# Substitutions in a minibinder against a DsbA family protein

The target was a DsbA family protein from Streptantibioticus silvisoli.

Target sequence: MNDAPRNDAASPAVLEFWCELQCTDCRASLEDLRALRARYGDALDIRLRHFPLAKHAQAYPAAEAAEEAFTQGAGWPFTEAVLSRAEELASGGQRLLVKIAEEVGLDAEELDTALVDGRHMLTVDADEAEGRAIGVTGTPTYVIDGVRLDGGQNMEGLRERIEEIADRLLGRA

Starting binder sequence: MKAIILAIMVALRQLLYYLQLHGDDEESRRLIARIEEALAILSDLAPPSPEERERSRRRRSYENDR

Predicted complex (target, then binder):
Amino acid sequence: MNDAPRNDAASPAVLEFWCELQCTDCRASLEDLRALRARYGDALDIRLRHFPLAKHAQAYPAAEAAEEAFTQGAGWPFTEAVLSRAEELASGGQRLLVKIAEEVGLDAEELDTALVDGRHMLTVDADEAEGRAIGVTGTPTYVIDGVRLDGGQNMEGLRERIEEIADRLLGRA
Amino acid sequence: MKAIILAIMVALRQLLYYLQLHGDDEESRRLIARIEEALAILSDLAPPSPEERERSRRRRSYENDR
Repeated sequence: MNDAPRNDAASPAVLEFWCELQCTDCRASLEDLRALRARYGDALDIRLRHFPLAKHAQAYPAAEAAEEAFTQGAGWPFTEAVLSRAEELASGGQRLLVKIAEEVGLDAEELDTALVDGRHMLTVDADEAEGRAIGVTGTPTYVIDGVRLDGGQNMEGLRERIEEIADRLLGRA
Repeated sequence: MKAIILAIMVALRQLLYYLQLHGDDEESRRLIARIEEALAILSDLAPPSPEERERSRRRRSYENDR
């Protein structure tokens, strides 16, 4: 498990981004994620993990919508578009999610159906349960090499910590 | 059985949403907490398979801007 050279050969380092789409701190994280993508390219695999906060009424349906968008092949464009309008989600509700789906070129009718029939509920719930099992209590939270980094309280320096761990995993000195 | 669990969860989520929008007293907060507990129990009865979970996790990679 502490064999960093294996990641250079065949397996990228994995960074999990535990988030929900009504969270404005998660929106702020997009800049850091883009910087990490630019710095590490394919060596760092950044994955979205669902963690809808109970206090945000639209976070759960937004996670369901994001999962449908991922199924349709445009999950990150959808996620970024919803996050860019996170403050609008409380009043715009599921209607806003469907409108954004249309704007980014998804099958918005199918996404609307997915919000009604619950097809992604168990997947969202399984992510949330895994997050809780590893100690995630808020968003954003990053997990890399088994290290959990909580971003919701202190965003300053979080990217540097991720880079330190990624550099160690990838054998960069 | 999975379909029945999902139908119940959908209905409970709709009630949860209504209470979050319109309820702001202690009884509403208690009911919200009990509904959340019920949803967790129901979700545990029909978890996705490990294969479904791995497929979902892979689909969520940010690297894919092709």

All structures and effects reported here were computed, with outcomes based on how a model rated each predicted interface, and none was measured.

## Helix 2 and the arginine-rich C-terminal segment

In round 1, S43->W greatly reduced predicted binding. The serine, on binder helix 2, had lain against target D125 and hydrogen-bonded to it. Tryptophan still touched D125 and reached target A129, but lost the hydrogen bond. The site may have too little room for so large a side chain.

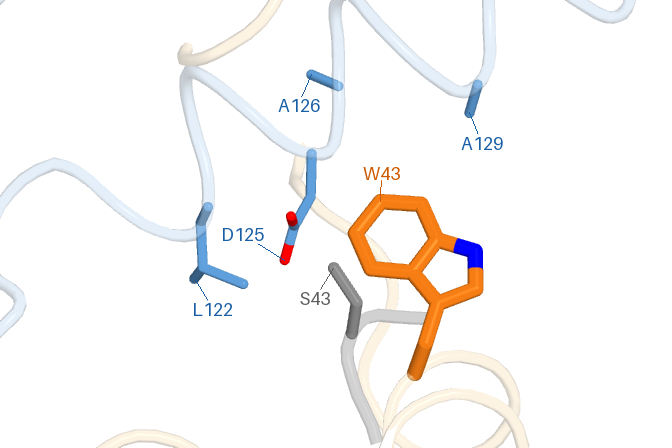
S43->W near target D125 and A129, with the old side chain in gray, the new one in orange and target residues in blue. Only one of the repeated predictions is pictured each time, with dashes for its possible hydrogen bonds; the text follows the consensus of the predictions, so the two can differ.

Round 2 tested R60->D in binder helix 3, which gave a poorer predicted binder. The arginine had formed salt bridges with target E67 and D127, hydrogen-bonded to the backbone of L48, and rested against L48, H50 and F70. Aspartate kept only the F70 contact and a backbone hydrogen bond to target W76. A short, negative side chain is probably ill suited to a site bordered by acids.

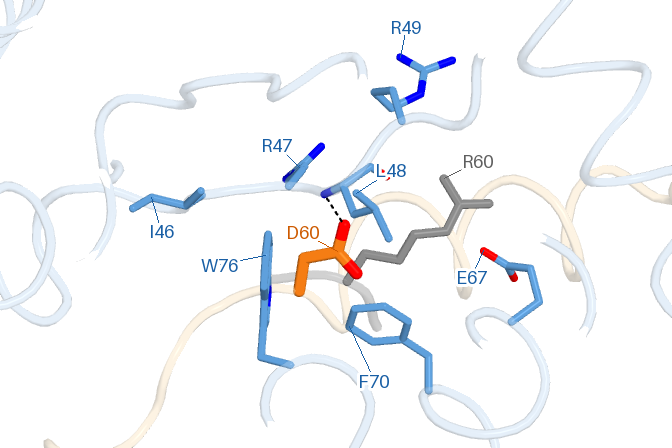
R60->D with target L48, R49, E67, F70 and W76.

With S43->T in round 3, the design was much less likely to bind, by the model. Threonine retained both the hydrogen bond and the packing with target D125, so the contacts did not explain the loss. Together with the tryptophan result, this suggested a tight site where even an added methyl group is costly.

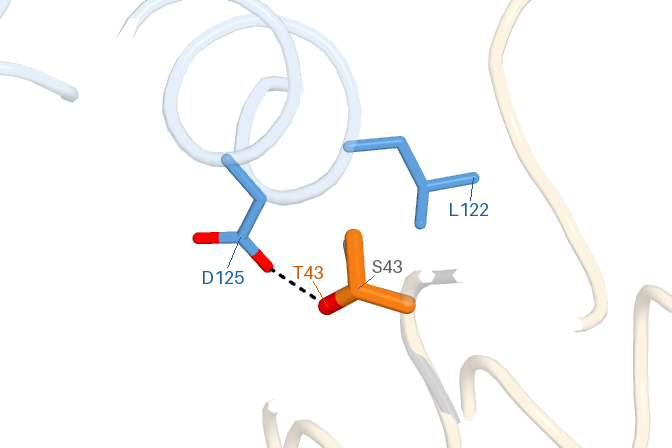
S43->T beside target L122 and D125.

Round 4 introduced S61->Y in the binder's C-terminal loop, and predicted binding was reduced. The serine had hydrogen-bonded to target D45 and, through its backbone, to W76. Tyrosine gave up these bonds and occupied the site formed by target L33, R37, I46, W76 and E80, which binder Y62 had filled in the parent sequence. The loop appeared to have slipped out of register, and binder R60 lost its contact with target F70.

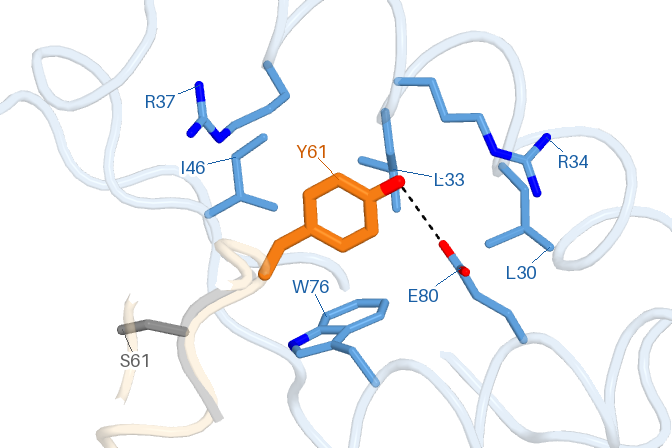
S61->Y among target L33, R37, I46, W76 and E80.

## Helices 3 and 1

R57->E, in round 5, left predicted binding essentially unchanged. In binder helix 3, the arginine had formed a salt bridge with target E130 while lying against the like-charged R49. Glutamate reversed the arrangement, pairing with R49 but sitting close to E130. Either charge thus met both an attraction and a repulsion, which may explain why neither had the advantage.

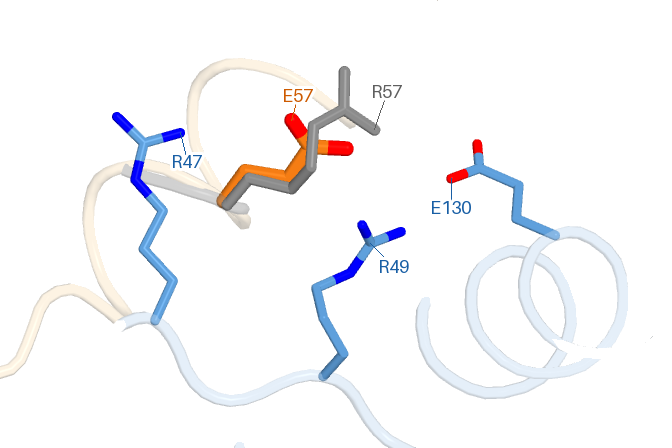
R57->E with target R47, R49 and E130.

Round 6 made the substitution R53->A and produced a predicted binder about as good as the parent sequence. This helix 3 arginine had touched target A126 and formed a salt bridge with E130, whereas alanine made no lasting contact. The salt bridge seemed to contribute little, as is common for charge pairs exposed to water.

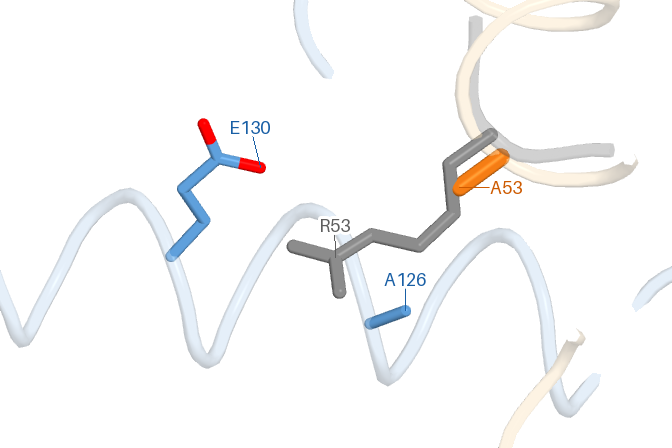
R53->A near target A126 and E130.

In round 7, R60->V made the design less likely to bind, by the model. Of the arginine's contacts, valine kept only the one with target F70. The salt bridges and hydrogen bonds disappeared, and binder S56 lost its hydrogen bond to target E67. Since a neutral residue also fared poorly, the earlier aspartate result probably reflected more than charge repulsion.

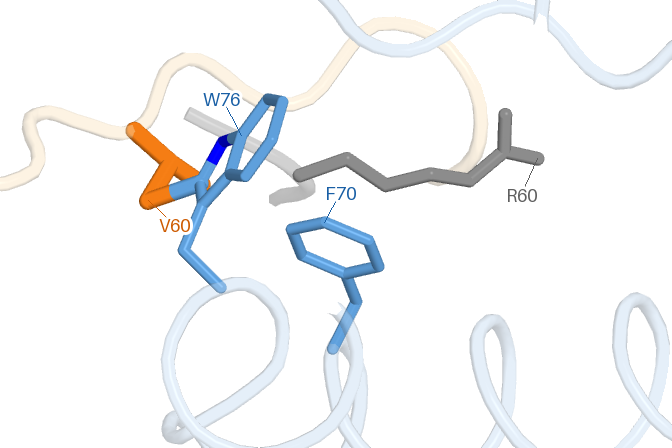
R60->V near target F70 and W76, with the old binder superimposed on the new pose.

Round 8 placed R13->F in binder helix 1, and predicted binding fell sharply. The arginine had lain against target Y60 and M121, and phenylalanine kept both contacts while adding P61. Nearby, binder L6 moved from target L122 to G118 and M121. The rigid ring may have shifted the helix, although the contacts alone did not account for so large a loss.

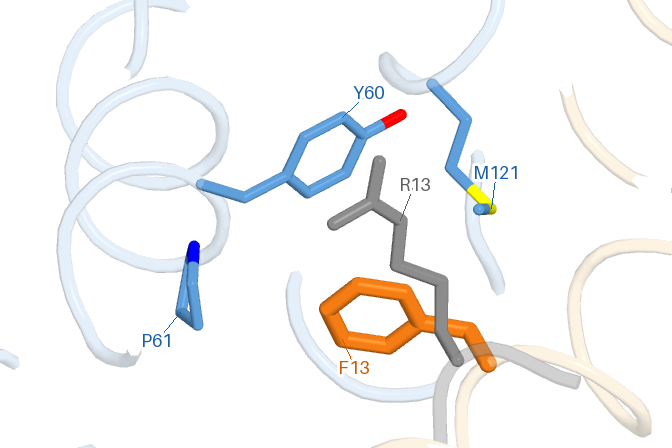
R13->F against target Y60, P61 and M121.

After K2->Y in round 9, the design was about as likely to bind as before, by the model. The lysine, at the start of binder helix 1, had touched target L122, but tyrosine found no consistent partner. Elsewhere, binder R60 gained a hydrogen bond to target H50. The contact at the helix tip appeared dispensable.

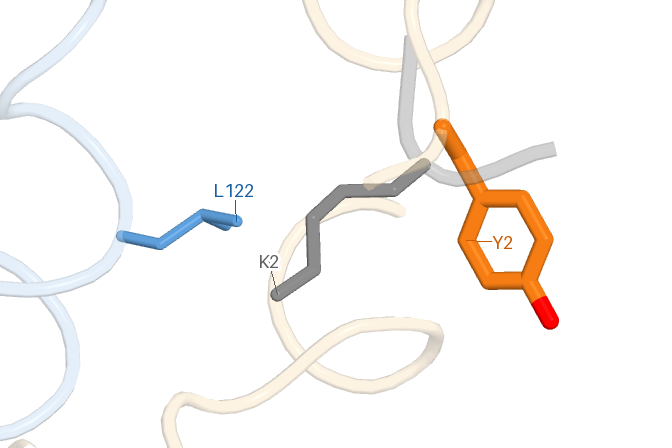
K2->Y near target L122.

Round 10 tested E54->A, with no appreciable change in predicted binding. This glutamate in binder helix 3 had only grazed target R47, and alanine made no persistent contact. Despite their opposite charges, the two original residues probably had little interaction to lose.

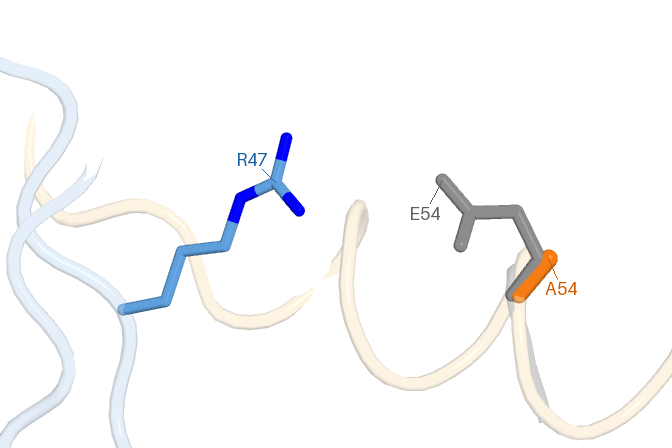
E54->A near target R47.

In round 11, R57->I gave a better predicted binder. Isoleucine stayed against target R49, giving up the salt bridge with E130 but also ending the close approach of like charges. Unlike arginine or glutamate, it could presumably cover the hydrocarbon part of R49 without repelling either neighbor. The gain came although binder S56 lost its hydrogen bond to target E67. This design became the parent sequence.

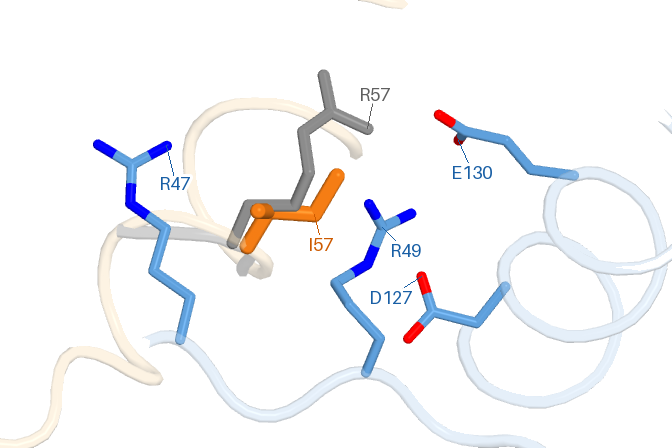
R57->I with target R47, R49, D127 and E130.

R60->N followed in round 12 and reduced predicted binding. Asparagine preserved much of the arginine's network, including the hydrogen bonds to the target L48 backbone and the contacts with L48 and F70. However, it offered only a neutral hydrogen bond to target E67 and no longer engaged D127 or H50. The salt bridges had now been lost with aspartate, valine and asparagine alike, pointing to a need for a long, positive side chain.

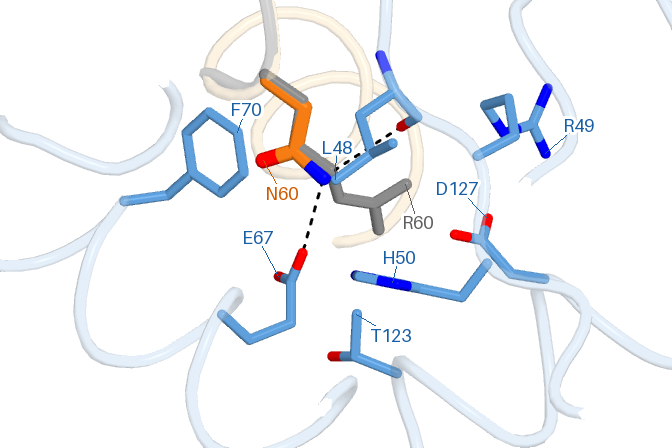
R60->N among target L48, H50, E67, F70 and D127.

Round 13 introduced Y17->I in binder helix 1, and predicted binding improved. Both tyrosine and isoleucine rested against target P61, so the new contacts arose elsewhere on the helix: binder V10 reached target V116, and binder L21 reached target A57. The smaller side chain may have let the helix settle closer to this nonpolar surface. The substitution was carried forward with I57 in the new parent sequence.

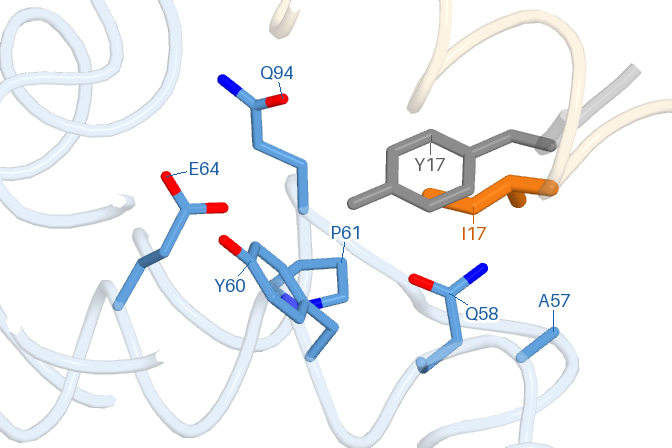
Y17->I near target A57, Y60 and P61.

## The C-terminal segment and the middle of helix 1

With N64->H in round 14, predicted binding stayed about the same. The asparagine, in the binder's C-terminal loop, had hydrogen-bonded to target R37, which histidine only brushed. That bond, close to the end of the chain, was probably of little consequence.

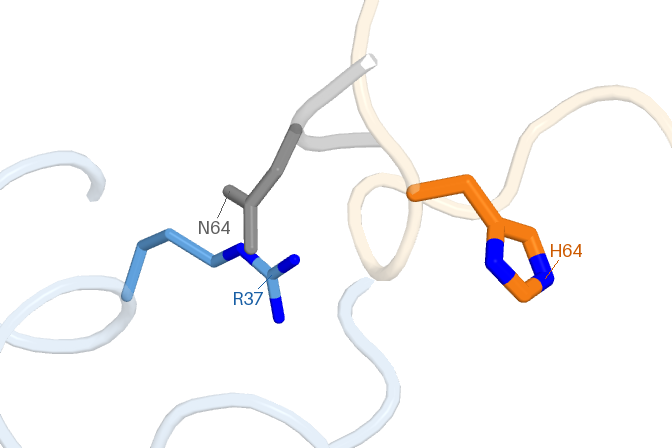
N64->H near target R37, with the old binder overlaid on the new pose.

Round 15 tested R60->W, which yielded a far poorer predicted binder. Tryptophan left the arginine's site and its salt bridges with target E67 and D127, settling instead among L33, R34, R37, I46 and W76, where binder Y62 had been. Binder R58 took over the hydrogen bonds to the target L48 backbone, and binder R59 lost its salt bridge with target E67. The segment appeared to have shifted by two residues, disrupting the neighbors as well as position 60 itself.

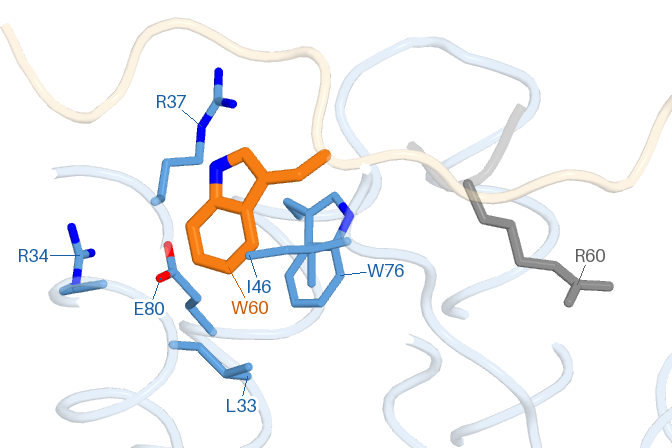
R60->W among target L33, R34, R37, I46 and W76, with the old binder superimposed on the new pose.

In round 16, Y62->K left the design neither more nor less likely to bind, by the model. Like the tyrosine in this binder loop position, lysine lay against target R37, I46 and W76 and paired backbone to backbone with I46. A salt bridge replaced the hydrogen bond to target E80, while binder V10 lost contact with target V116. A long side chain with a polar tip seemed sufficient here, with or without a ring.

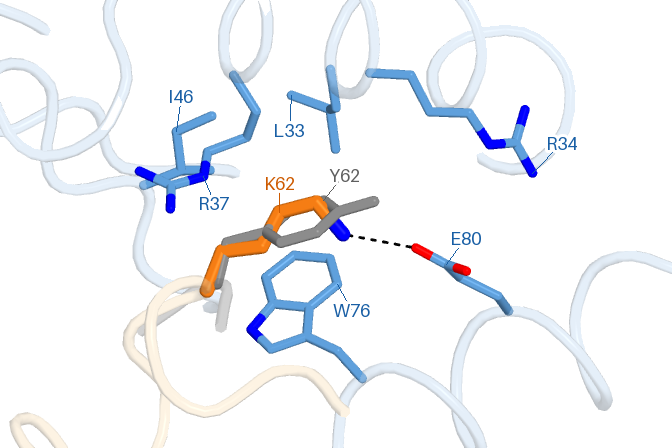
Y62->K with target R37, I46, W76 and E80.

S61->L, in round 17, resulted in a poorer predicted binder. Leucine kept the backbone hydrogen bond to target W76, but could only lean against D45, to which the serine had hydrogen-bonded. Tyrosine had forfeited the same bond, suggesting that a small hydrogen-bond donor suits this acidic neighbor better than a bulky side chain does.

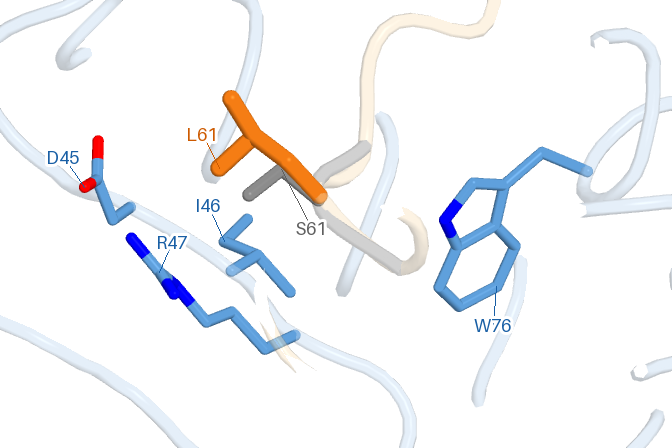
S61->L beside target D45, I46, R47 and W76.

Round 18 tested R13->Y, and predicted binding was reduced. Tyrosine maintained the arginine's contacts with target Y60 and M121, but along helix 1, binder V10, I17 and L21 lost hold of target V116, P61 and A57, respectively. As with phenylalanine, an aromatic ring kept the local contacts while those elsewhere on the helix changed. The flexible arginine may allow the helix to sit more favorably.

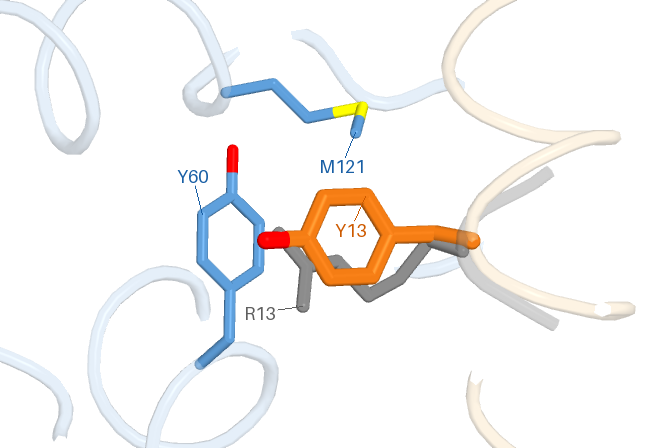
R13->Y against target Y60 and M121.

## The resulting design and its interface

The best design carried R57->I + Y17->I. It was a much better predicted binder than the starting design, and its interface was modelled with confidence.

Final binder sequence: MKAIILAIMVALRQLLIYLQLHGDDEESRRLIARIEEALAILSDLAPPSPEERERSIRRRSYENDR

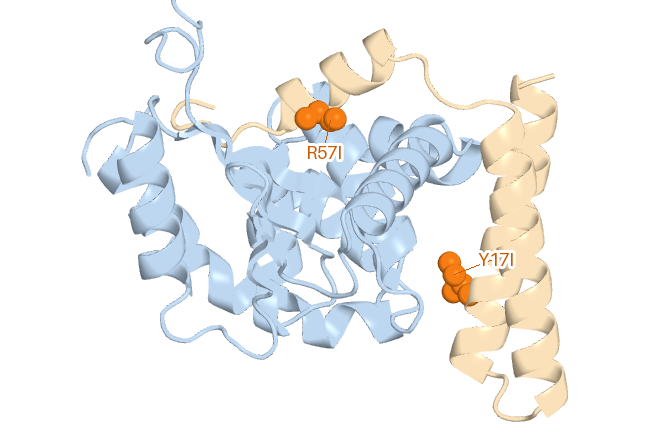
The final complex, with the target in pale blue, the binder in pale orange and the side chains that differ from the start as orange spheres.

The predictions favored a binder that holds its C-terminal segment in register along the target strand from D45 to H50. Binder R60 was central, with the length and positive charge to pair with target E67 and D127 while its backbone bonded to L48. Acidic, nonpolar, neutral polar and aromatic replacements all lowered predicted binding. Binder position 61 favored a small serine bonded to target D45, position 62 accepted tyrosine or lysine reaching to target E80, and position 57 did best with an uncharged isoleucine against target R49.

Along binder helix 1, the predictions favored aliphatic residues against target A57, P61, V116, M121 and L122, with isoleucine preferred to tyrosine at position 17 and arginine retained at 13. On helix 2, they favored serine at 43 against target D125, where even threonine was costly. Binder positions 2, 53, 54 and 64 each tolerated the substitution tested. The changes to avoid, by the model, were loss of R60, added bulk at 43 or 61, and aromatic rings at 13.